# Changing a nanobody at the surface of a calcium-binding protein

The surface this nanobody covers is a patch of helices and neighbouring loops, where acidic side chains lie beside exposed aromatic rings. It belongs to a calcium-binding protein from a Chloroflexota bacterium, and the sequence shown may be just one domain.

Target: MDETRLKSLLGEAIAHCYDEEDEFWAIFSALVGRVSYPLQVRIEGEEAILVGMDGAASAPEVGVMARVQRGTEEVVVLLDNVEVVTGDPGSLAWLEVYRYWRGGGR

Starting nanobody: QVQLVESGGGLVRPGGSLRLSCAASGSTFIFNFMGWYRQAPGKQRELVARISNGGRIKYADSVKGRFTISRDNAKNAVYLQMNSLKPEDTAVYYCNAKRLDPDFLSYWGQGTQVTVSS

Predicted complex (target, then binder):
């Protein structure tokens, strides 16, 4: 995704945010509502399925926590450590927006 | 239209206590988070305490053990019991409520002054 579109999506998500905590939750809300789960992912090189985000485990001081299924087991892992293998362009775009914002992007 | 109204601020001596209240009107849903922030002159607004609709709580390190947040989901209200107050707690205290689903919304009250002074 080009940087212009990335900044546009980020700007849309955080348009009405007061501070970084608001921004975190606005982006979290977008990841929950705009990503088309499930997605094929890797965790430390091991294949898994991203099935959602965990609002109870997520926090601004921690990061977004992802719900990931490995076989029959669901685990909660830091989204920063999730590598997406395949997904629709809209879902990939929002995941990229989070990584950009997480890295200090504006 | 959602409105947050804070009350319970005032002037108190060091070591004293205050209880802040905030009620939300104009909403038929339960907020995912309610909380208290404060801003002293010349400083940035900072989190004091946050409580989820399920009761999960986060406190700023500077207030742990002295302040207690609680909420009443039926009344759409959040409370802050402030004990052992110090001069450095002097600030305007703001109520905040956040909805995450279906879209993100964040609402702020007008603020209530807390002054801790001899």
């Amino acid at each position: 995704m080009d940087e212009t579109r990335l900044k546009s999506l980020l700007g849309e998500a955080i348009a009405h945010c007061y501070d970084e905590e608001d921004e975190f939750w606005a982006i979290f809300s977008a990841l929950v509502g705009r990503v088309s789960y499930p997605l094929q992912v890797r965790i430390e090189g091991e294949e898994a399925i991203l099935v959602g985000m965990d609002g109870a485990a997520s926090a601004p001081e921690v990061g977004v926590m992802a719900r990931v299924q490995r076989g029959t087991e669901e685990v909660v892992v830091l989204l920063d450590n999730v590598e997406v293998v395949t997904g629709d362009p809209g879902s990939l775009a929002w995941l990229e927006v989070y990584r950009y914002w997480r890295g200090g992007g504006r | 239209q959602v409105q947050l109204v804070e009350s319970g601020g005032g002037l108190v001596r060091p070591g004293g206590s205050l209880r802040l209240s905030c009620a939300a009107s104009g909403s038929t849903f339960i907020f995912n988070f309610m909380g208290w922030y404060r801003q002293a002159p010349g400083k940035q607004r900072e989190l004091v305490a946050r409580i989820s609709n399920g009761g999960r709580i986060k406190y700023a390190d500077s207030v742990k053990g002295r302040f207690t947040i609680s909420r009443d989901n039926a009344k759409n209200a959040v409370y802050l019991q402030m004990n052992s107050l110090k001069p450095e707690d002097t600030a305007v205290y703001y109520c905040n409520a956040k909805r995450l689903d279906p879209d993100f919304l964040s609402y702020w009250g007008q603020g209530t002054q807390v002054t801790v002074s001899s």

All structures, and all verdicts on whether a change strengthens, weakens or maintains binding, come from computation rather than measurement. Numbering runs sequentially along each chain, not by an antibody scheme. Every change is to the nanobody, and each mutant is built from and compared with the working design, the best so far.

## Mutant 1

Q: Ser52 in CDR2 has no steady contact with the target. What happens with Ser52 to Val?

A: The mutant ranks worse and is set aside. It has no reliable binding pose, so contacts cannot explain why valine fares poorly in this background.

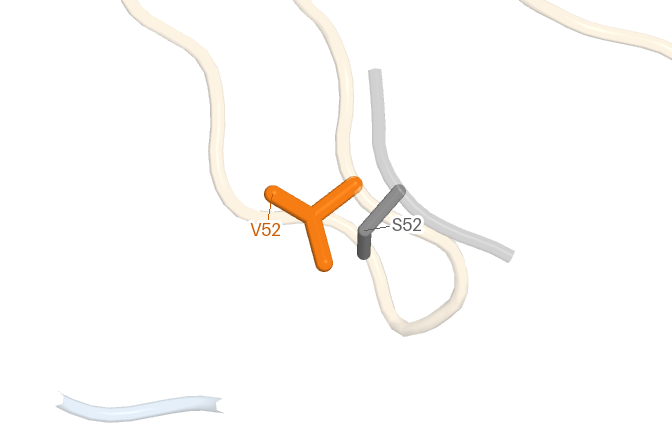
Ser52 to Val, with no target residue near enough to draw; close-ups show old side chains gray, new ones orange and target residues blue. These views use one predicted model apiece and draw its polar contacts as dashes; the description keeps to bonds found in a majority of the models.

## Mutant 2

Q: Lys58 in CDR2 rests against the target's Glu61, and Phe104 in CDR3 against its Cys17, Asp22, Trp25 and Ala26. How do Lys58 to Tyr and Phe104 to Tyr fare together?

A: The pair is expected to hurt. The nanobody cannot be placed with confidence, and neither tyrosine can be singled out. The starting design stays.

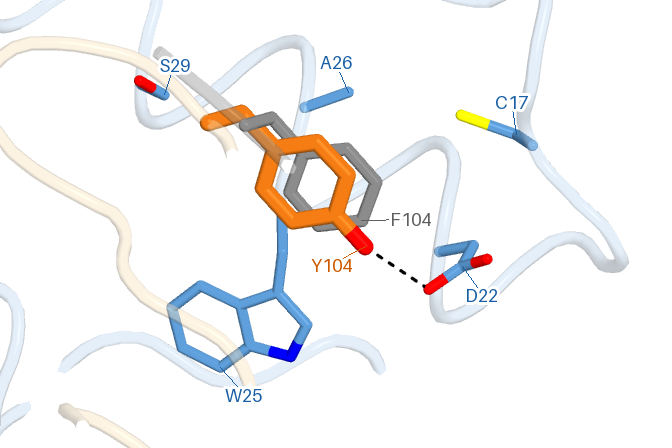
Phe104 to Tyr, with the target's Cys17, Asp22, Trp25, Ala26 and Ser29.

## Mutant 3

Q: Phe33 in CDR1 lies against the target's Trp25. What if Phe33 to Val joins Lys58 to Tyr and Phe104 to Tyr?

A: This combination ranks far better and becomes the working design. Val33 still touches the target's Trp25, and Tyr58 its Glu61. Tyr104 hydrogen-bonds to the target's Asp22 and, through its backbone, to Ser29. The nanobody's Leu47 now reaches Glu21, and its Arg50 reaches Trp25 and Pro60.

Only Val33 separates this from mutant 2, so it is decisive alongside these tyrosines. A smaller side chain may let the nanobody settle around the target's bulky tryptophan.

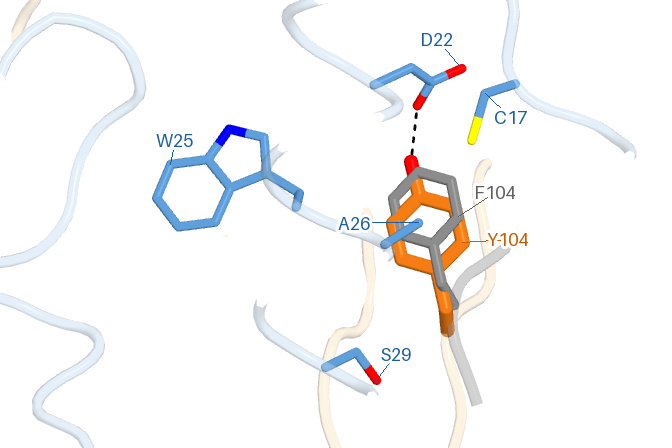
Phe104 to Tyr, beside the target's Cys17, Asp22, Trp25, Ala26 and Ser29.

## Mutant 4

Q: In CDR3, Asp101, Asp103 and Ser106 only graze the target's Val32, Ser29 and Asp22, respectively. What follows from Asp101 to Pro, Asp103 to Gly and Ser106 to Ala?

A: The result ranks far worse, with no dependable pose. Proline restricts a backbone and glycine loosens it, so the loop's shape may suffer even though these residues touch little.

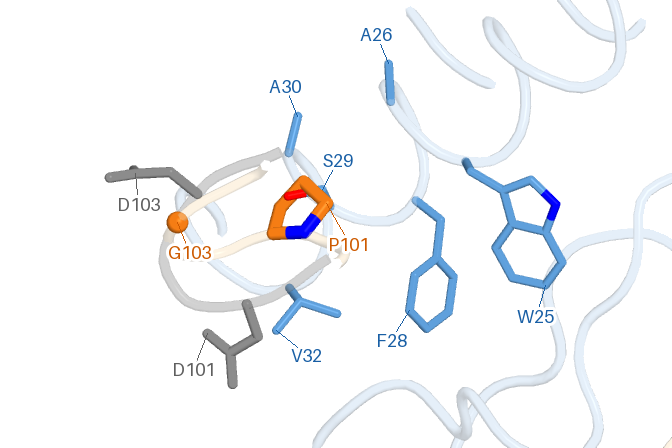
Asp101 to Pro and Asp103 to Gly, overlaid on the earlier pose, with the target's Trp25, Phe28, Ser29 and Val32.

## Mutant 5

Q: Leu100 in CDR3 sits on the target's Trp25 and Phe28, its backbone hydrogen-bonded to Ser29, while Ser106 brushes Asp22. What do Leu100 to Ile and Ser106 to Lys do?

A: They are expected to help, and both enter the working design. Ile100 keeps leucine's contacts. Lys106 forms a salt bridge with the target's Asp22, hydrogen-bonds to the His16 backbone and leans on Tyr18. The nanobody's Tyr37, Asn96 and Lys98 also engage Tyr18, though Lys98 loses its own salt bridge to Asp22.

A long, positive side chain plausibly suits this acidic spot, but the two changes are not tested separately.

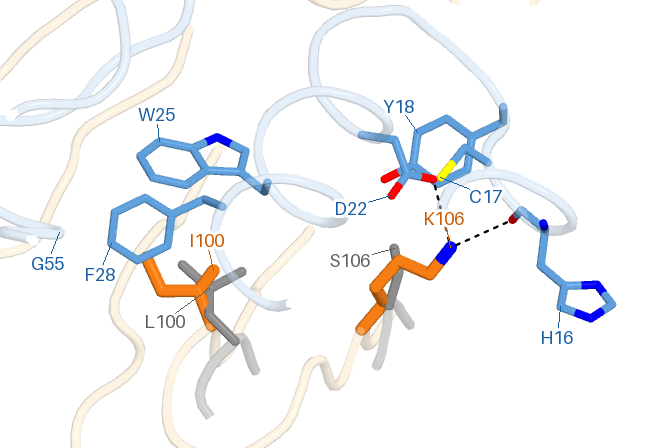
Leu100 to Ile and Ser106 to Lys, with the target's His16, Tyr18, Asp22, Trp25 and Phe28.

## Mutant 6

Q: Tyr58 now has only slight contact with the target's Glu61. What is the effect of Tyr58 to Pro?

A: It ranks far worse, and no trustworthy pose emerges. Proline lacks a backbone NH and may distort the strand leaving CDR2, which would matter however little the side chain touches.

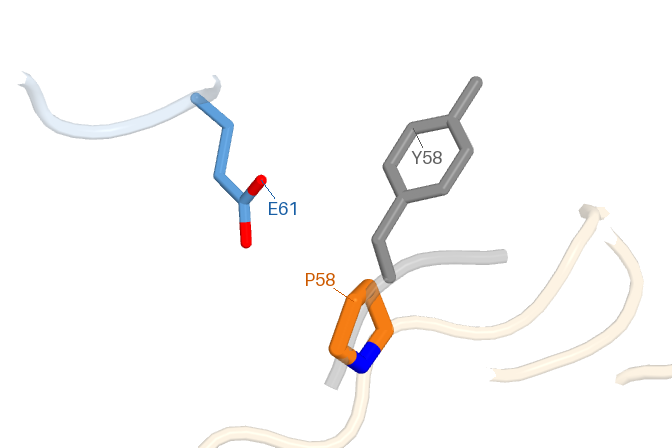
Tyr58 to Pro, near the target's Glu61.

## Mutant 7

Q: Ile100 covers the target's Trp25 and Phe28, Tyr104 hydrogen-bonds to Asp22, and Lys106 engages Asp22, His16 and Tyr18. What about restoring the originals with Ile100 to Leu, Tyr104 to Phe and Lys106 to Ser?

A: The reversal is expected to hurt and is dropped. Leu100 makes the same contacts, but Phe104 has no hydroxyl for the target's Asp22, and Ser106 hardly reaches that residue. Losing these polar links is the likeliest cause.

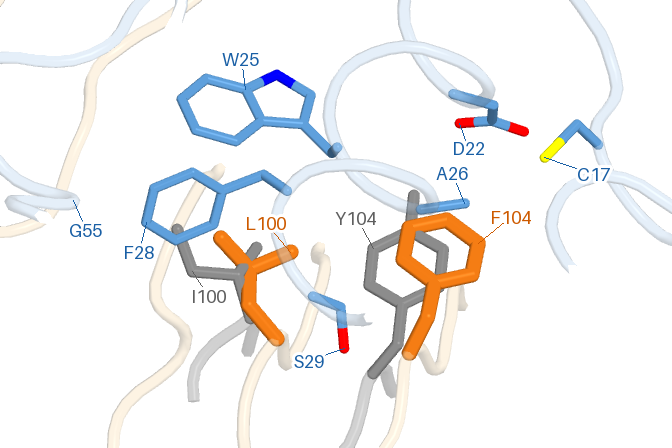
Tyr104 to Phe and Ile100 to Leu, with the target's Asp22, Trp25, Ala26, Phe28 and Ser29.

## Mutant 8

Q: Arg50 in CDR2 forms salt bridges with the target's Glu21 and Glu61, and Asp101 rests on its Val32. Where do Arg50 to Tyr and Asp101 to Met rank?

A: Far worse than the working design. Met101 still meets the target's Val32, and Tyr50 touches Glu21 and Pro60 and hydrogen-bonds to Glu61. A neutral ring cannot offset the glutamates' charge, which probably matters, although the nanobody's Lys98 now pairs with Glu21. Hydrogen bonds to the target's Tyr18 also vanish.

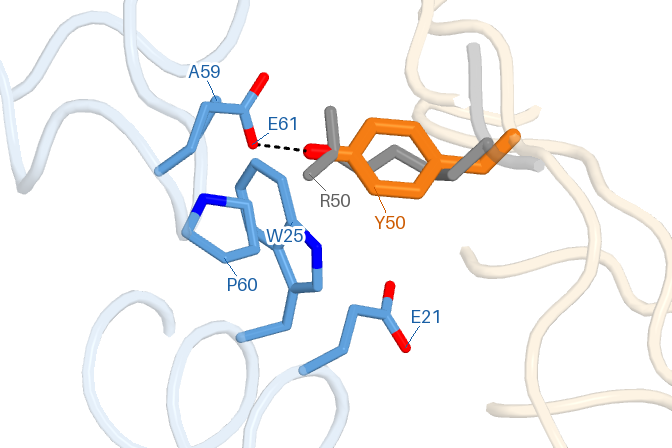
Arg50 to Tyr, with the target's Glu21, Trp25, Pro60 and Glu61.

## Mutant 9

Q: Asn96, at the base of CDR3, hydrogen-bonds to the target's Tyr18. How does Asn96 to Gln compare?

A: This single change is expected to hurt badly. Gln96 merely skims the target's Asp22, and both it and the nanobody's Lys98 go without a hydrogen bond to Tyr18. The amide is the same, so one extra methylene apparently carries it out of position.

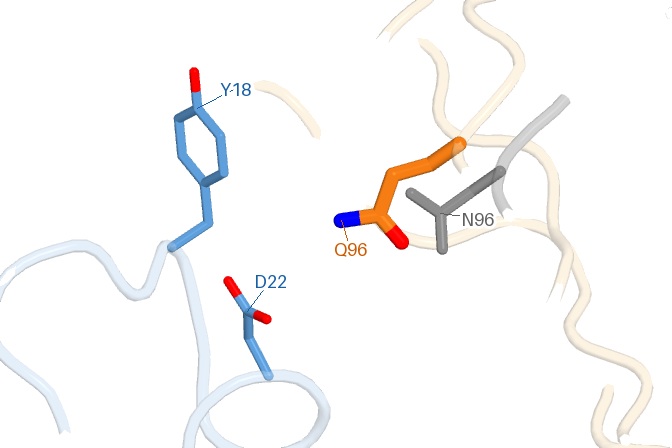
Asn96 to Gln, with the target's Tyr18 and Asp22.

## Mutant 10

Q: Gly54 in CDR2 and Tyr58 lightly touch the target's Ala56 and Glu61, respectively, while Ile100 lies on Trp25 and Phe28. What comes of Gly54 to Arg, Tyr58 to Phe and Ile100 to Val?

A: The mutant ranks far worse. Arg54 presses on the target's Ala56, while Phe58 and Val100 keep the earlier contacts. Elsewhere the nanobody's Tyr37, Leu47 and Arg56 lose links to Asp19, Glu21 and Ala57. That suggests a shifted fit, with no clear culprit.

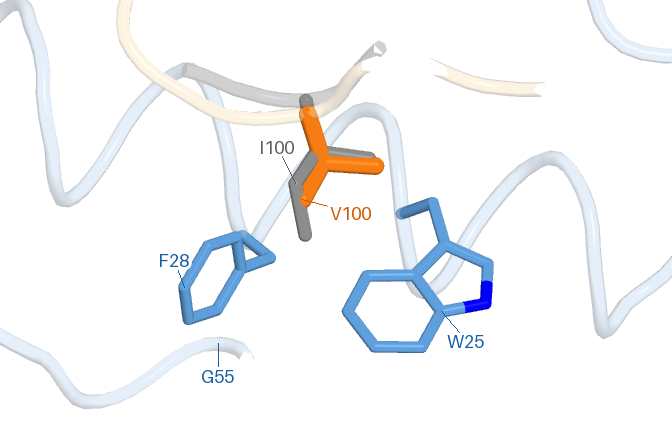
Ile100 to Val, with the target's Trp25, Phe28 and Gly55.

## Mutant 11

Q: Tyr58 grazes the target's Glu61, Asp101 touches Val32, and Lys106 engages His16, Tyr18 and Asp22. What is the outcome of Tyr58 to Ser, Asp101 to Gly and Lys106 to Arg?

A: A large loss in predicted binding. Ser58 stays marginal, and Gly101 trades the target's Val32 for a backbone hydrogen bond to Ser29. Arg106 keeps the Asp22 salt bridge but misses His16 and Tyr18, and the nanobody's Tyr37 and Leu47 lose contacts too. Trimming two side chains may unsettle the interface, though the blame cannot be divided.

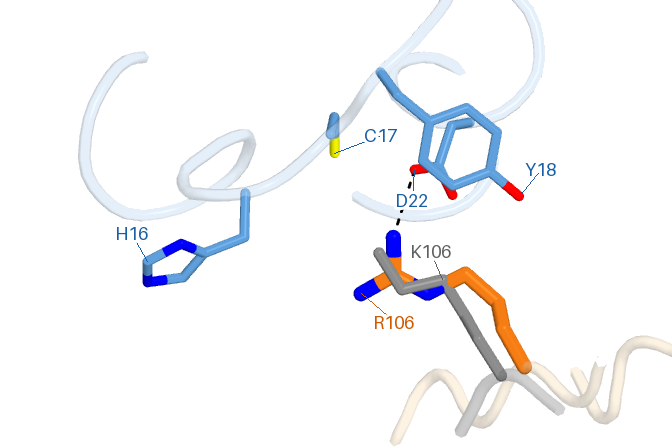
Lys106 to Arg, with the target's His16, Cys17, Tyr18 and Asp22.

## Mutant 12

Q: Asn96 hydrogen-bonds to the target's Tyr18, and Asp101 lies against its Val32. How do Asn96 to Met and Asp101 to Tyr perform?

A: Together they rank far worse, leaving the pose uncertain. Methionine is longer than asparagine and lacks its amide, so the result fits mutant 9, but Tyr101 may contribute.

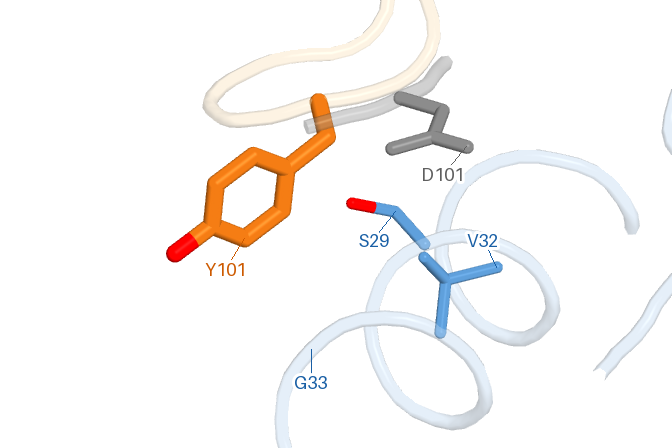
Asp101 to Tyr, with the target's Ser29, Val32 and Gly33.

## Mutant 13

Q: In the current working design, Ser52 just brushes the target's Ala56. What does Ser52 to Val do here?

A: It ranks better and is carried forward. Val52 lies against the target's Trp25. The nanobody's Arg56 gains a backbone-to-backbone hydrogen bond with the target's Ala56, and Ile100 reaches Ser29, while Tyr104 loses its backbone bond there.

The same change is expected to hurt in mutant 1, so context matters. Perhaps replacing the bulky Phe33 leaves room for valine beside the tryptophan, though other positions differ too.

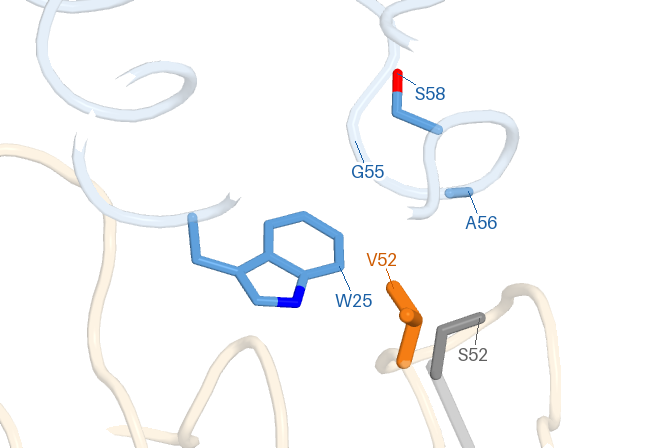
Ser52 to Val, with the target's Trp25, Gly55, Ala56 and Ser58.

## Mutant 14

Q: Asp101 still rests on the target's Val32. What is expected of Asp101 to Glu?

A: The ranking is about level, so aspartate stays. Glu101 keeps the same charge and the same contact, and this edge of the interface seems to tolerate the added length.

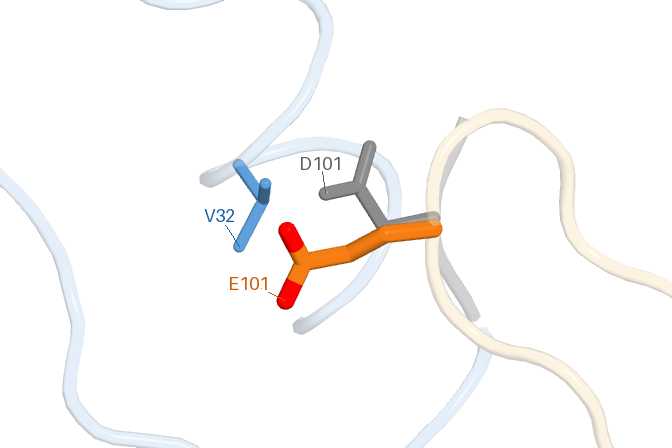
Asp101 to Glu, beside the target's Val32.

## Mutant 15

Q: Tyr104 hydrogen-bonds to the side chain and backbone of the target's Asp22 and covers Trp25, Ala26 and Ser29. What happens with Tyr104 to Arg?

A: It is expected to hurt severely, and no convincing pose is found. Arginine could in principle pair with aspartate, but this site probably needs a flat, rigid ring against the helix more than another charge.

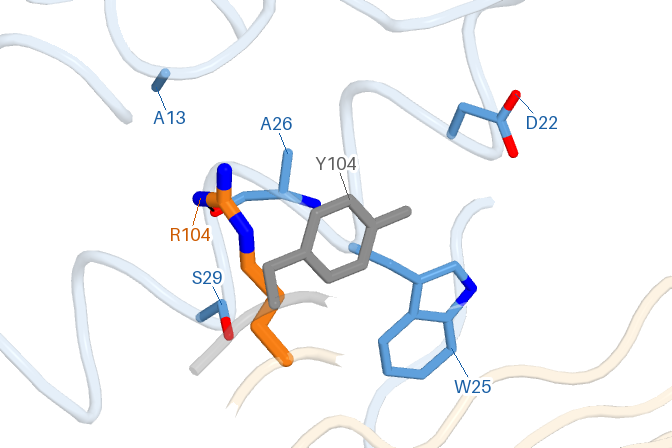
Tyr104 to Arg, with the target's Ala13, Asp22, Trp25, Ala26 and Ser29.

## Mutant 16

Q: Tyr58 lies on the target's Glu61, Ile100 on Trp25, Phe28 and Ser29, and Lys106 links to Asp22 and His16. How do Tyr58 to Arg, Ile100 to Leu and Lys106 to Gly fare?

A: They rank far worse, without a credible pose. Gly106 cannot form the salt bridge, a plausible cause, although either of the other changes could add to the damage.

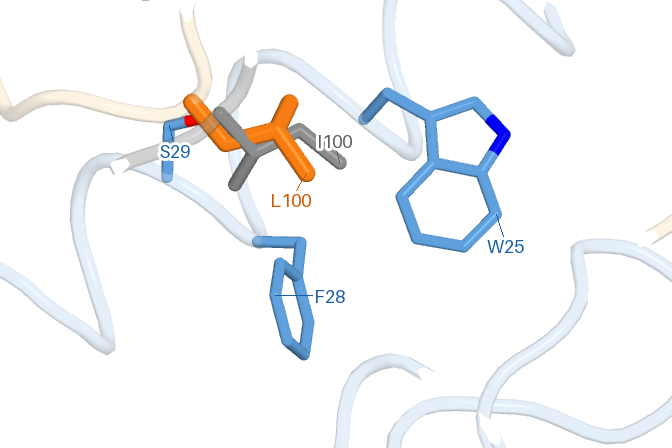
Ile100 to Leu, with the target's Trp25, Phe28 and Ser29.

## Mutant 17

Q: Arg50 pairs with the target's Glu21 and Glu61, the nanobody's Gly55 in CDR2 skims Ala56, and Lys106 pairs with Asp22. What follows from Arg50 to Ile, Gly55 to Met and Lys106 to Arg?

A: Predicted binding falls sharply, and the pose is unresolved. As in mutant 8, the charge between the glutamates is removed, which makes Ile50 a suspect. Met55 could also strain the CDR2 turn.

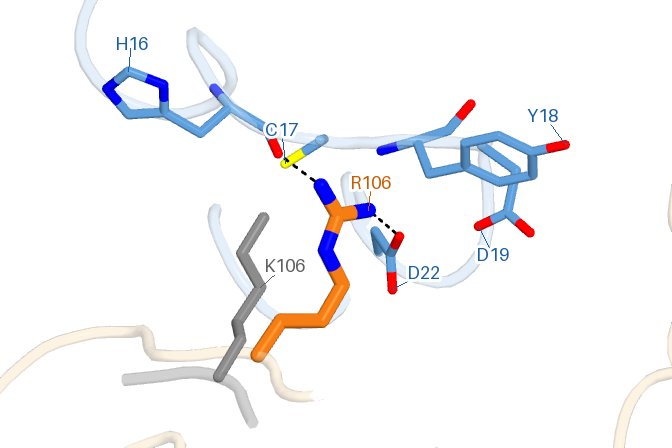
Lys106 to Arg, near the target's His16, Tyr18, Asp19 and Asp22.

## Mutant 18

Q: Val52 touches the target's Trp25, and the nanobody's Gly55 barely reaches Ala56. What do Val52 to Leu and Gly55 to Leu bring?

A: This pair ranks worse. Leu52 still meets the target's Trp25, but Leu55 finds no lasting partner, and the nanobody's Arg56 loses its hydrogen bonds to the backbone of Ala56 and Ala57. The added bulk may push CDR2 away from that stretch.

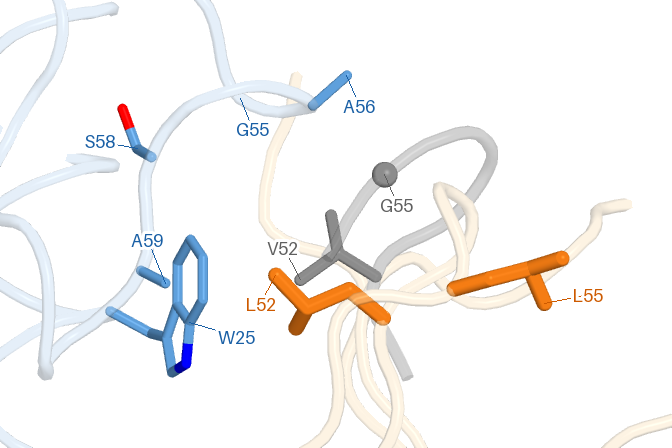
Val52 to Leu and Gly55 to Leu, with the target's Trp25, Gly55, Ala56, Ser58 and Ala59.

## Mutant 19

Q: Lys106 forms a salt bridge with the target's Asp22 and a hydrogen bond to the His16 backbone. What does Lys106 to Arg do alone?

A: It makes little difference, and lysine is kept. Arg106 preserves both interactions, so either long, positive side chain seems to serve. The losses in mutants 11 and 17 therefore probably involve their other changes.

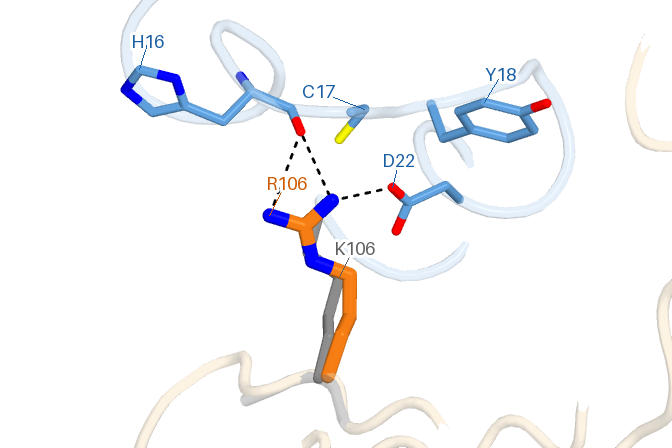
Lys106 to Arg, beside the target's His16, Cys17, Tyr18 and Asp22.

## What this target wants from a binder

The best design is mutant 13, which ranks far better than the start and has a confidently predicted interface. It carries Phe33 to Val, Ser52 to Val, Lys58 to Tyr, Leu100 to Ile, Phe104 to Tyr and Ser106 to Lys.

Final nanobody: QVQLVESGGGLVRPGGSLRLSCAASGSTFIFNVMGWYRQAPGKQRELVARIVNGGRIYYADSVKGRFTISRDNAKNAVYLQMNSLKPEDTAVYYCNAKRIDPDYLKYWGQGTQVTVSS

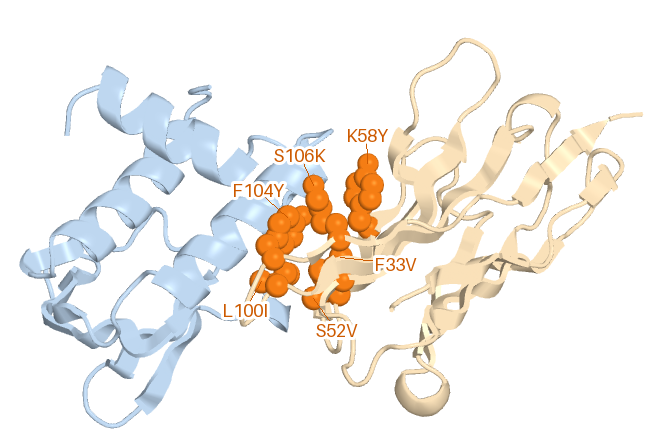
The whole final complex, with the target pale blue, the nanobody pale orange and side chains that differ from the start as orange spheres.

The predictions favor compact, branched hydrophobic side chains around the target's Trp25: the nanobody's Val33, Ile100 and, in this background, Val52. They favor positive charge facing the target's acids, with Arg50 between Glu21 and Glu61, and lysine or arginine at nanobody position 106 against Asp22. Tyr104 supplies both a ring for the target's helix and a hydroxyl for Asp22.

The target's Tyr18 is best met by the short amide of the nanobody's Asn96, supported by framework residues Tyr37 and Trp108. On the other side, the nanobody's Arg56 follows the target's backbone at Ala56 and Ala57, and Tyr58 rests on Glu61. Nanobody position 101 accepts either acidic side chain.

The predictions argue against lengthening Asn96, replacing Tyr104 with arginine or putting proline at nanobody position 58. Less firmly, because these changes come in combinations, they discourage removing the charge at 50 or 106, enlarging the glycines at 54 and 55, and adding proline or glycine to CDR3.